# A helical minibinder for a CheW-like protein

The binder covered a patch of strands, loops and short helical stretches, with hydrophobic side chains bordered by charged ones, on a CheW-like domain-containing protein from Pseudoclostridium thermosuccinogenes. All structures and binding effects here were computed, and none was measured.

Target sequence: MSEIQLAVVKVKDEVFGVDSSCIKQIVKYQDVKKAKNMPDFIEGFVRHQDEDIPVVGLAGKLGLGETEATKKTKILLTRAGEFSLGFTVDDVTELVKYEDREIVPIPDVIRRAGNSHIKYIGRKDDDILCILDLNGILSKEEADKLKEKSGS

Starting binder, 71 residues: DEEELEEIARELREYIKEVAGSSRRMVRKAARILKILFRIPPKRLNKEIAREYEIVIEIVAEEELEEIFNQ

The predicted pose of the binder on its target:
Amino acid sequence: MSEIQLAVVKVKDEVFGVDSSCIKQIVKYQDVKKAKNMPDFIEGFVRHQDEDIPVVGLAGKLGLGETEATKKTKILLTRAGEFSLGFTVDDVTELVKYEDREIVPIPDVIRRAGNSHIKYIGRKDDDILCILDLNGILSKEEADKLKEKSGS
Amino acid sequence: DEEELEEIARELREYIKEVAGSSRRMVRKAARILKILFRIPPKRLNKEIAREYEIVIEIVAEEELEEIFNQ
């Protein structure tokens, strides 16, 4: 029986699930300053294991507000192929498991609009959870711009 | 337009029934999730239309809650 493990994260007043298999590490927020010549969606860089990793603020990217760092703020370090990317969240509260039958697509009306940052929800017992698609947060255009600026 | 909104209402009503079953608590949670999904859409939706969808979601959720109560 297949199952998916989700990291439950908070972004402003909203709660999302993130496939934990996409996350290499969760680290505490570091002072992330915007570097020159970087796309607007990049908050800055964090140094991790001899690598400078660009950081995307999910609050801003999802249109929910701006990142307001606290002691609970975390960065989700991910890797997509050759590139490492960080995503800022306001908190990571737990890890939960969902079975494939507990994962359903979002409504067709939203799916047909395309470019959704959320393609599935998790539903079980007394809870429903939107699942963020971290691989779909950046458009191909945005990812290409990041590659140009970083020299990767 | 009115015909498109009625189709959307029908889709959302069926979605709520599927994900929430006959649980009033789950109907309320599904409605909240649907509002989030329309709040974070691709930028193809303008704000005026997004607000109409939120109203539709509230109407459909109340209808489903009433239906469950009357069983």

The binder's first two helices and the following loop formed the interface. Each design was made from and compared with the working design, the best so far. Swaps, always in the binder, were carried forward only where stated.

## Design 1: V19E, I33F, I36M

Val19 touched target Ile121, Arg123 and Ile128; Ile33 touched Ile128 and Cys130; Ile36 met Glu14 and Phe16. The swaps were predicted to weaken binding greatly, and no reliable pose emerged. A charge beside isoleucines, or a bulky ring at 33, may have been responsible.

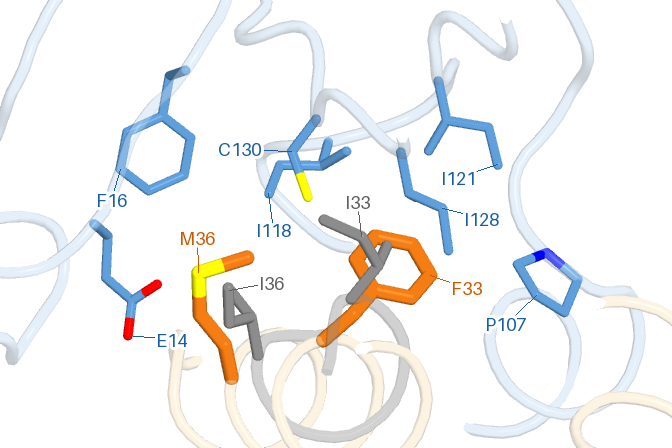
I33F and I36M near target Glu14, Phe16, Ile128 and Cys130, with old side chains gray, new ones orange and target residues blue. Here and below, any dashes link polar atoms that lie close in one sampled model; the text follows the consensus of the predictions, so the two can differ.

## Design 2: L37I, I55E

Leu37 lay against target Ile106, Ile110, Ile118 and Cys130, while Ile55 had no lasting contact. Predicted binding stayed about the same. Ile37 kept the same partners, as suited a similarly sized hydrophobic residue, and Glu55 stayed clear.

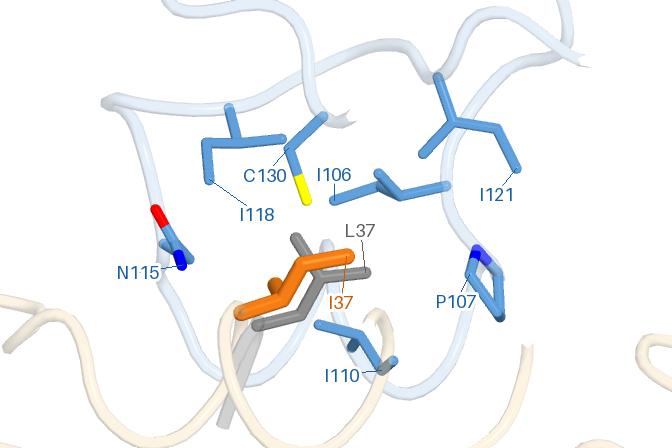
L37I among target Ile106, Ile110, Ile118 and Cys130.

## Design 3: M26Y, F38Y

Met26 ran along target Asp125 to Ile128, and Phe38 rested on Ile110. A large loss of binding was predicted. Tyr26 added target Arg123 and backbone hydrogen bonds to Asp125 and Asp126, while Tyr38 kept Ile110. These contacts did not explain the loss.

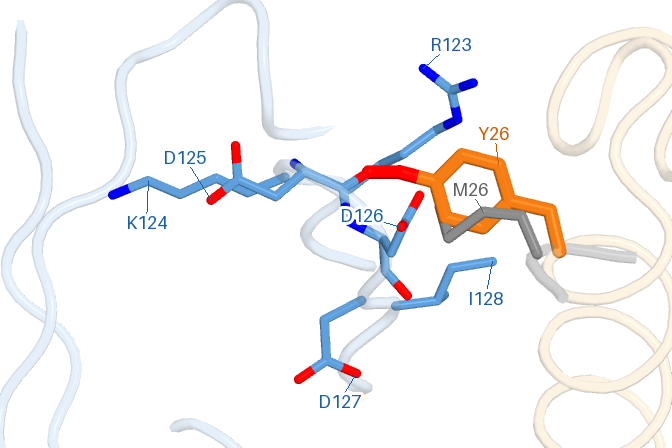
M26Y beside target Arg123, Asp125 and Asp126.

## Design 4: Y15M, M26V

Tyr15 hydrogen-bonded to the target's Pro105 backbone and touched Ile106, Pro107 and Ile121; Met26 lined the Asp126 loop. The pair was predicted to weaken binding sharply, leaving the binder's placement uncertain. Methionine lacked tyrosine's ring and hydroxyl, and valine may have been too short.

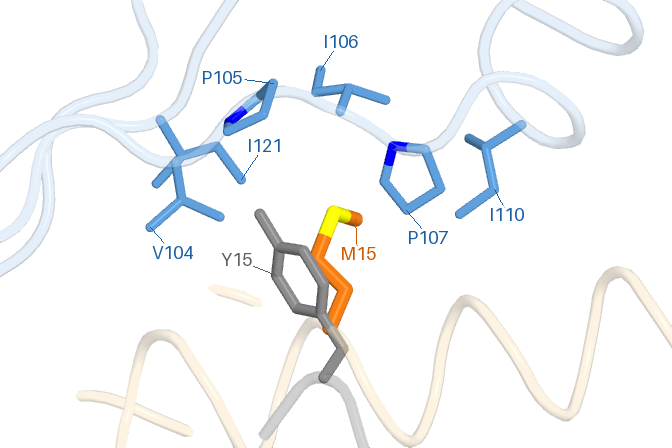
Y15M near target Pro105, Ile106, Pro107 and Ile121.

## Design 5: L34V, L37I

Leu34 touched target Pro107, and Leu37 sat in the Ile106–Ile118 cluster. Predicted binding weakened. Val34 lost Pro107 and only grazed target Ile110, while Ile37 lost Ile110 and Cys130. Since L37I was tolerated in design 2, shortening residue 34 was the likelier cause.

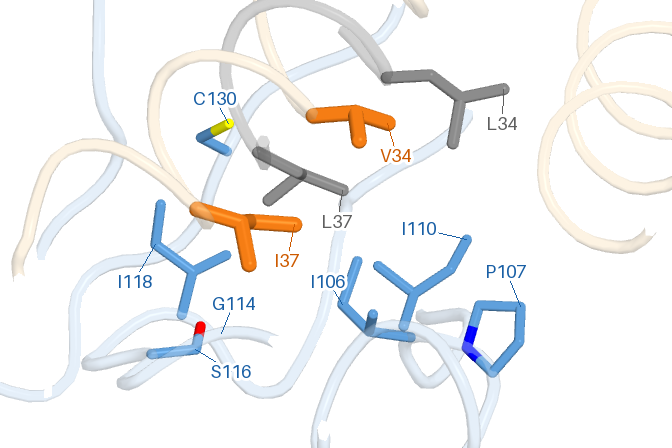
L34V and L37I near target Ile106, Pro107, Ile110 and Ile118.

## Design 6: K29R, L34N

Lys29 bonded to the target's Asp126 backbone and lay on Ile128; Leu34 covered Pro107. These swaps were predicted to weaken binding severely, with no dependable pose. Arginine preserved the charge, so polar asparagine against proline seemed more suspect.

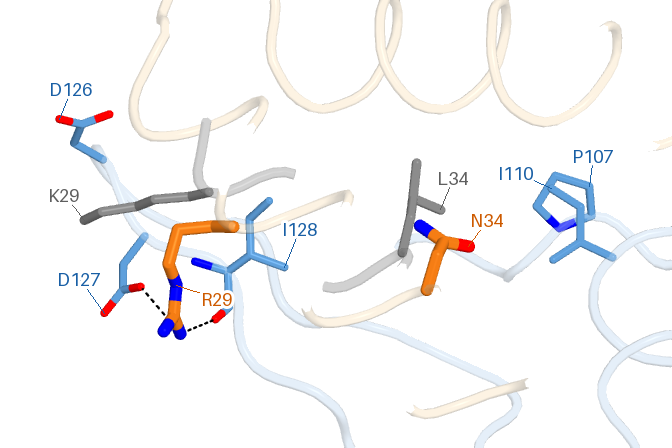
K29R and L34N near target Pro107, Asp126 and Ile128.

## Design 7: M26L, I33A, E58Q

Met26 followed the target's Asp126 loop, Ile33 met Ile128 and Cys130, and Glu58 had no stable contact. Predicted binding was essentially unchanged. Leu26 held target Asp126 to Ile128, Ala33 only brushed its partners, and Gln58 stayed away. Bulk at 33 appeared dispensable.

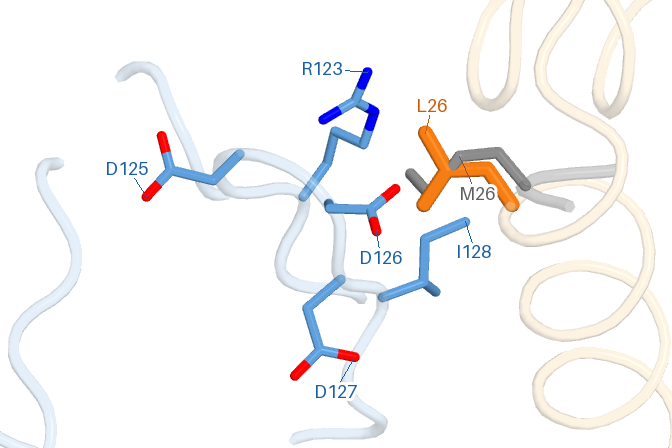
M26L beside target Asp126, Asp127 and Ile128.

## Design 8: I8Y, V19Y, I33W

Ile8 touched target Val109, while Val19 and Ile33 both reached Ile128, among other strand residues. The three rings were predicted to weaken binding greatly. No trustworthy pose formed, perhaps because they crowded the interface.

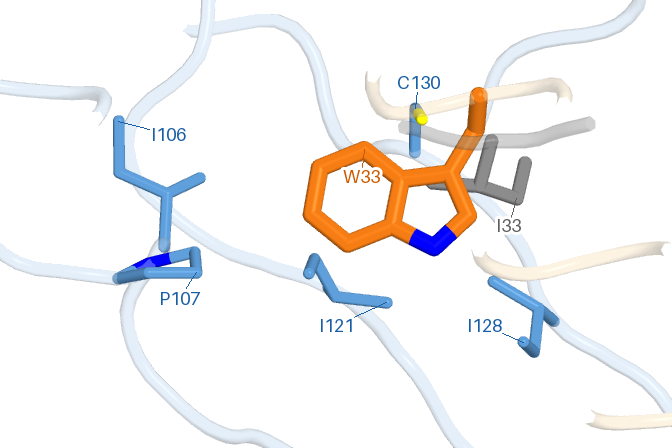
I33W near target Ile121, Ile128 and Cys130.

## Design 9: L34S, R39E

Leu34 rested on target Pro107, and Arg39 grazed Glu14 and Leu64. Binding was predicted to be much weaker, and the complex could not be modelled confidently. Serine probably gave up hydrophobic packing, while glutamate may have repelled target Glu14.

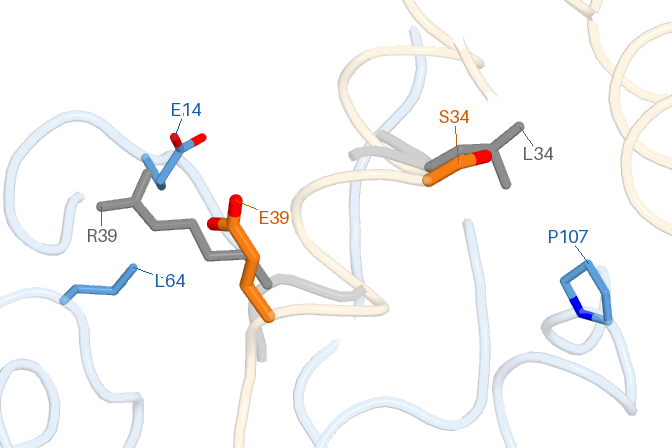
L34S and R39E near target Glu14, Leu64 and Pro107.

## Design 10: Y15H, K29E

Tyr15 and Lys29 hydrogen-bonded to the target backbone at Pro105 and Asp126, respectively. Replacing them was predicted to weaken binding. Both bonds vanished, although binder Arg25 took over the second. His15 also lost target Ile121, and Glu29 plausibly suited the acidic loop poorly.

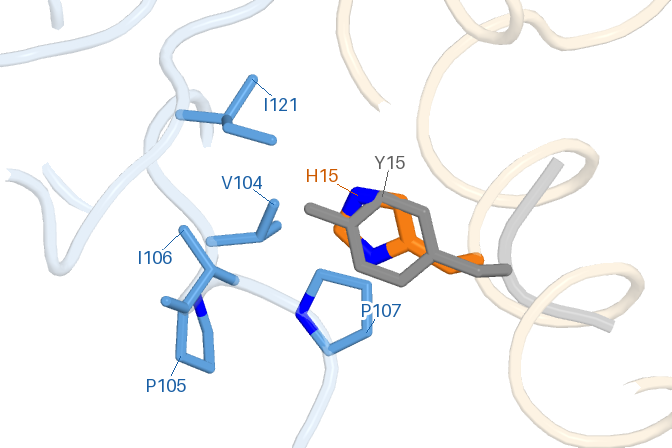
Y15H near target Pro105, Ile106, Pro107 and Ile121.

## Design 11: I33Y, R39F, I40V

Ile33 met target Ile128 and Cys130, Arg39 skimmed Glu14 and Leu64, and Ile40 touched Phe16, Leu62 and His117. The prediction was weaker binding. Tyr33 reached target Phe16 and the Val15 backbone, Phe39 met Leu62 and Gly63, and Val40 kept only Leu62. Lost packing at 40 may have outweighed the gains.

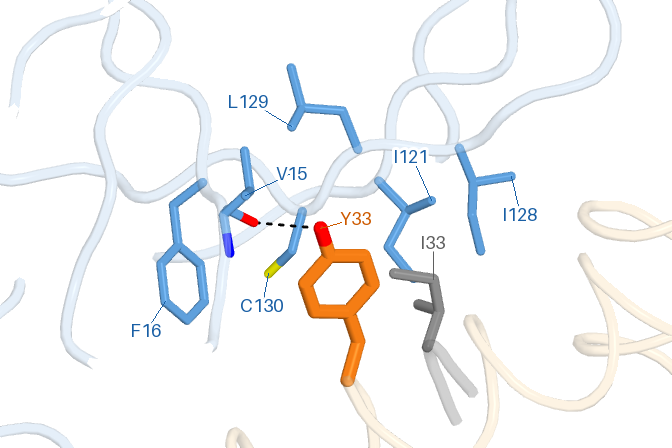
I33Y near target Val15, Phe16, Ile128 and Cys130.

## Design 12: A30T, I36L, P41I

Ala30 grazed target Ile128, Ile36 touched Glu14 and Phe16, and Pro41 had no persistent contact. Together the swaps were predicted to strengthen binding, and this became the working design. Thr30 settled against target Ile128, Leu36 kept both partners, and Ile41 reached Ala113. The added packing probably helped, though no swap was isolated.

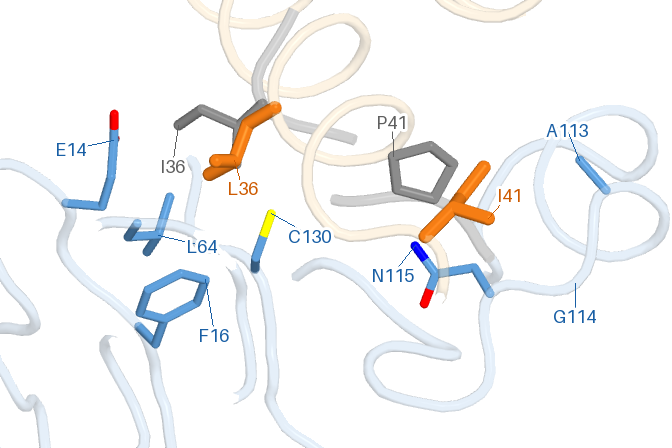
I36L and P41I near target Glu14, Phe16 and Ala113.

## Design 13: L36F, L37R

Leu36 lay on target Glu14 and Phe16, and Leu37 occupied the isoleucine cluster. Predicted binding fell. Phe36 added target Leu64 and Ile118; Arg37 bonded to the backbone of Ile110, Gly114 and Ile118 but lost Cys130. Those bonds may not have repaid placing a charge among hydrophobic residues.

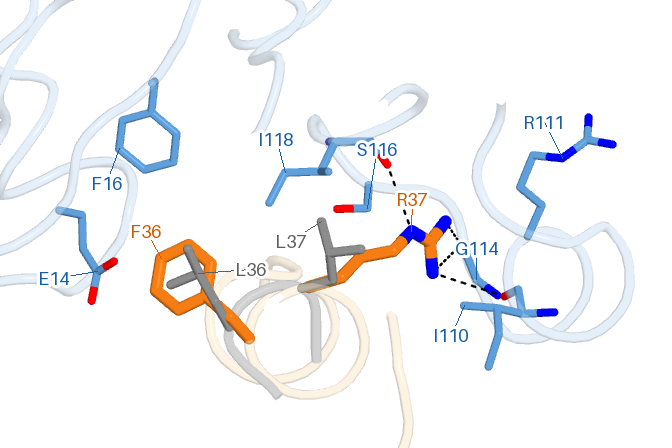
L36F and L37R near target Phe16, Ile110, Gly114 and Ile118.

## Design 14: R32P, L36I

Arg32 formed a salt bridge with target Glu14, and Leu36 touched Glu14 and Phe16. The pair was predicted to weaken binding drastically, with no credible pose. L36I merely restored the starting residue, so proline, which removed the charge and tends to break helices, was the likelier cause.

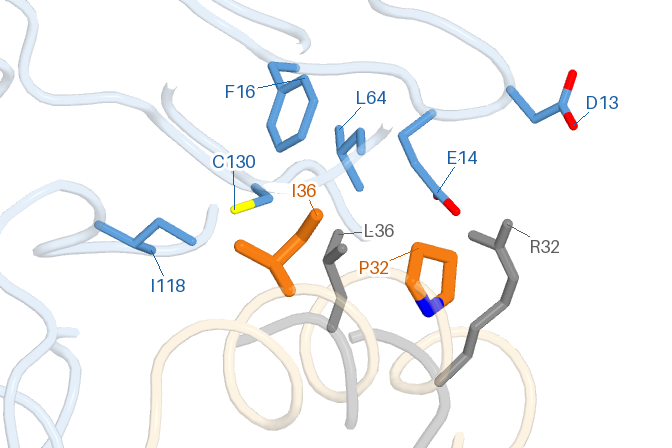
R32P and L36I near target Glu14 and Phe16.

## Design 15: M26V, I40W

In the working design, Met26 touched target Asp126 and Asp127, and Ile40 touched Leu62, Leu64 and Ile118. Weaker binding was predicted. Val26 kept only Asp126, while Trp40 lost Leu64 but gained Phe16, His117 and a bond to the Leu62 backbone. Binder Lys29 lost its hydrogen bond, suggesting a looser hold on the acidic loop.

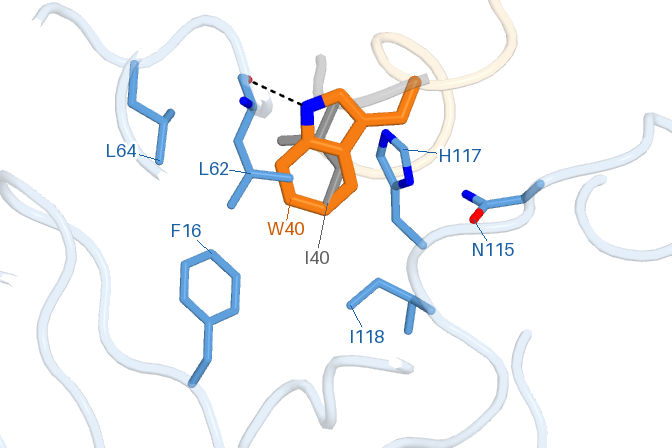
I40W among target Phe16, Leu62, His117 and Ile118.

## Design 16: I33A, I41L

Ile33 sat on target Ile128 and Cys130, and Ile41 on Ala113. The swaps were predicted to strengthen binding, and both entered the working design. Ala33 made only light contact, Leu41 added target Asn115, and binder Leu37 reached Ile121. Less bulk may have let the helix settle, although I33A brought no gain in design 7's combination.

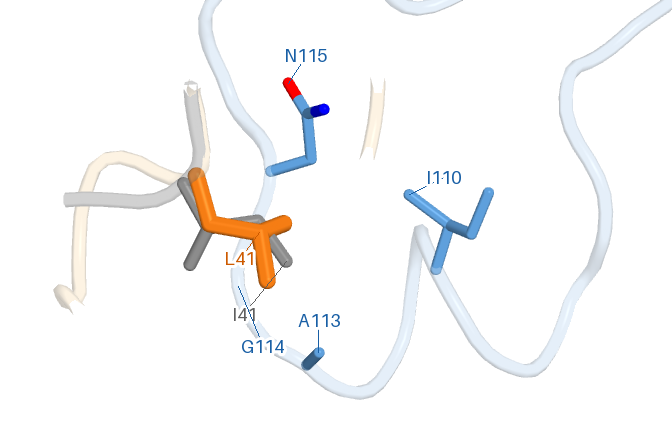
I41L near target Ala113 and Asn115.

## Design 17: V19F, L36E

Val19 made a backbone hydrogen bond with target Arg123, and Leu36 covered Glu14 and Phe16. Predicted binding dropped steeply. Phe19 kept the bond and gained packing, including target Val104 and Ile121, but binder Tyr15 lost Ile121. Glu36 left Phe16 and sat near Glu14, probably causing repulsion.

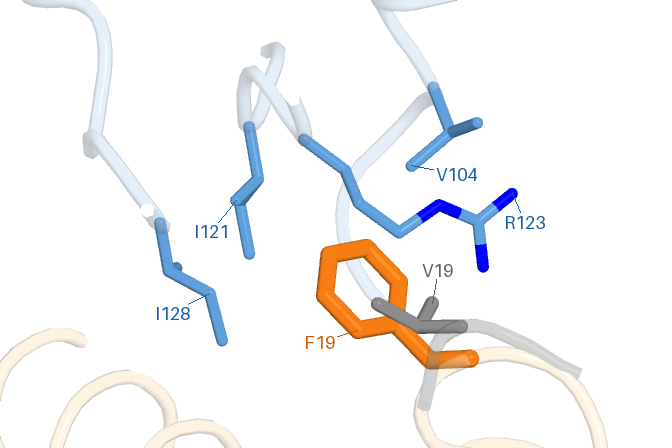
V19F near target Val104, Ile121, Arg123 and Ile128.

## Design 18: M26L, L37I

Met26 touched target Asp126 to Ile128. Leu37 touched Ile106, Ile110, Ile118, Ile121 and Cys130, and made a backbone hydrogen bond with Asn115. This pair was predicted to strengthen binding and was kept. Leu26 retained its partners, while Ile37 held only Ile110, Ile118 and Cys130. Both swaps had appeared in neutral designs, and the contacts offered no clear reason for the gain.

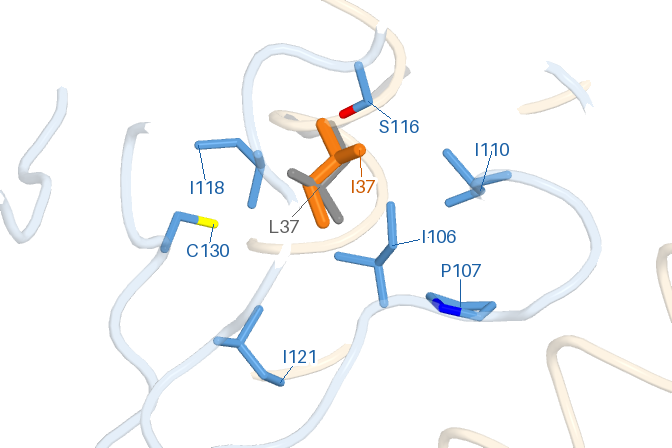
L37I near target Ile110, Ile118 and Cys130.

## The final design

Design 18 was best overall, carrying M26L, A30T, I33A, I36L, L37I and P41L. It was predicted to bind far more strongly than the start, with a confidently modelled interface.

Final sequence: DEEELEEIARELREYIKEVAGSSRRLVRKTARALKLIFRILPKRLNKEIAREYEIVIEIVAEEELEEIFNQ

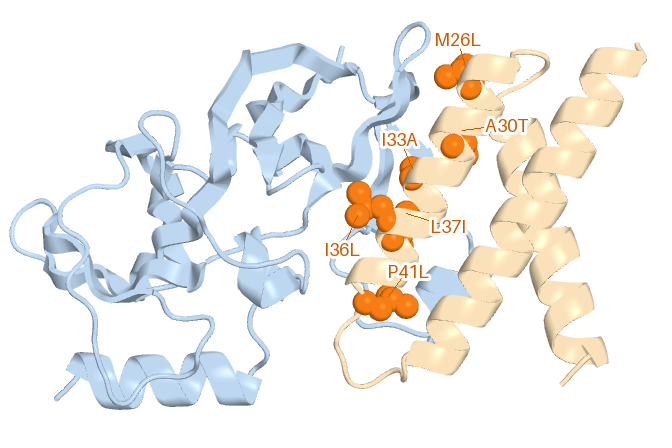
The final complex, with the target pale blue, the binder pale orange and side chains differing from the start as orange spheres.

## What the target wanted

Swaps were never tested singly, so these preferences remained inferences. The predictions favored an aliphatic core: binder Leu34 on target Pro107, leucine or isoleucine at 37 against Ile110, Ile118 and Cys130, Leu36 on Phe16, and Ile40 against Leu62 and Leu64. They also favored small residues at binder positions 19 and 33, leucine at 26 along the target's acidic loop, and an aliphatic residue at 41.

Around that core, they favored keeping binder Tyr15 for its packing and its bond to the target's Pro105 backbone, Lys29 by Asp126 and Asp127, and Arg32 and Arg39 by Glu14.

The predictions argued against rings at binder positions 19 and 33, smaller or polar residues at 34, valine or tyrosine at 26, charge at 37, acids facing target Glu14, and proline within the second helix. Extra contacts alone often failed to improve predicted binding.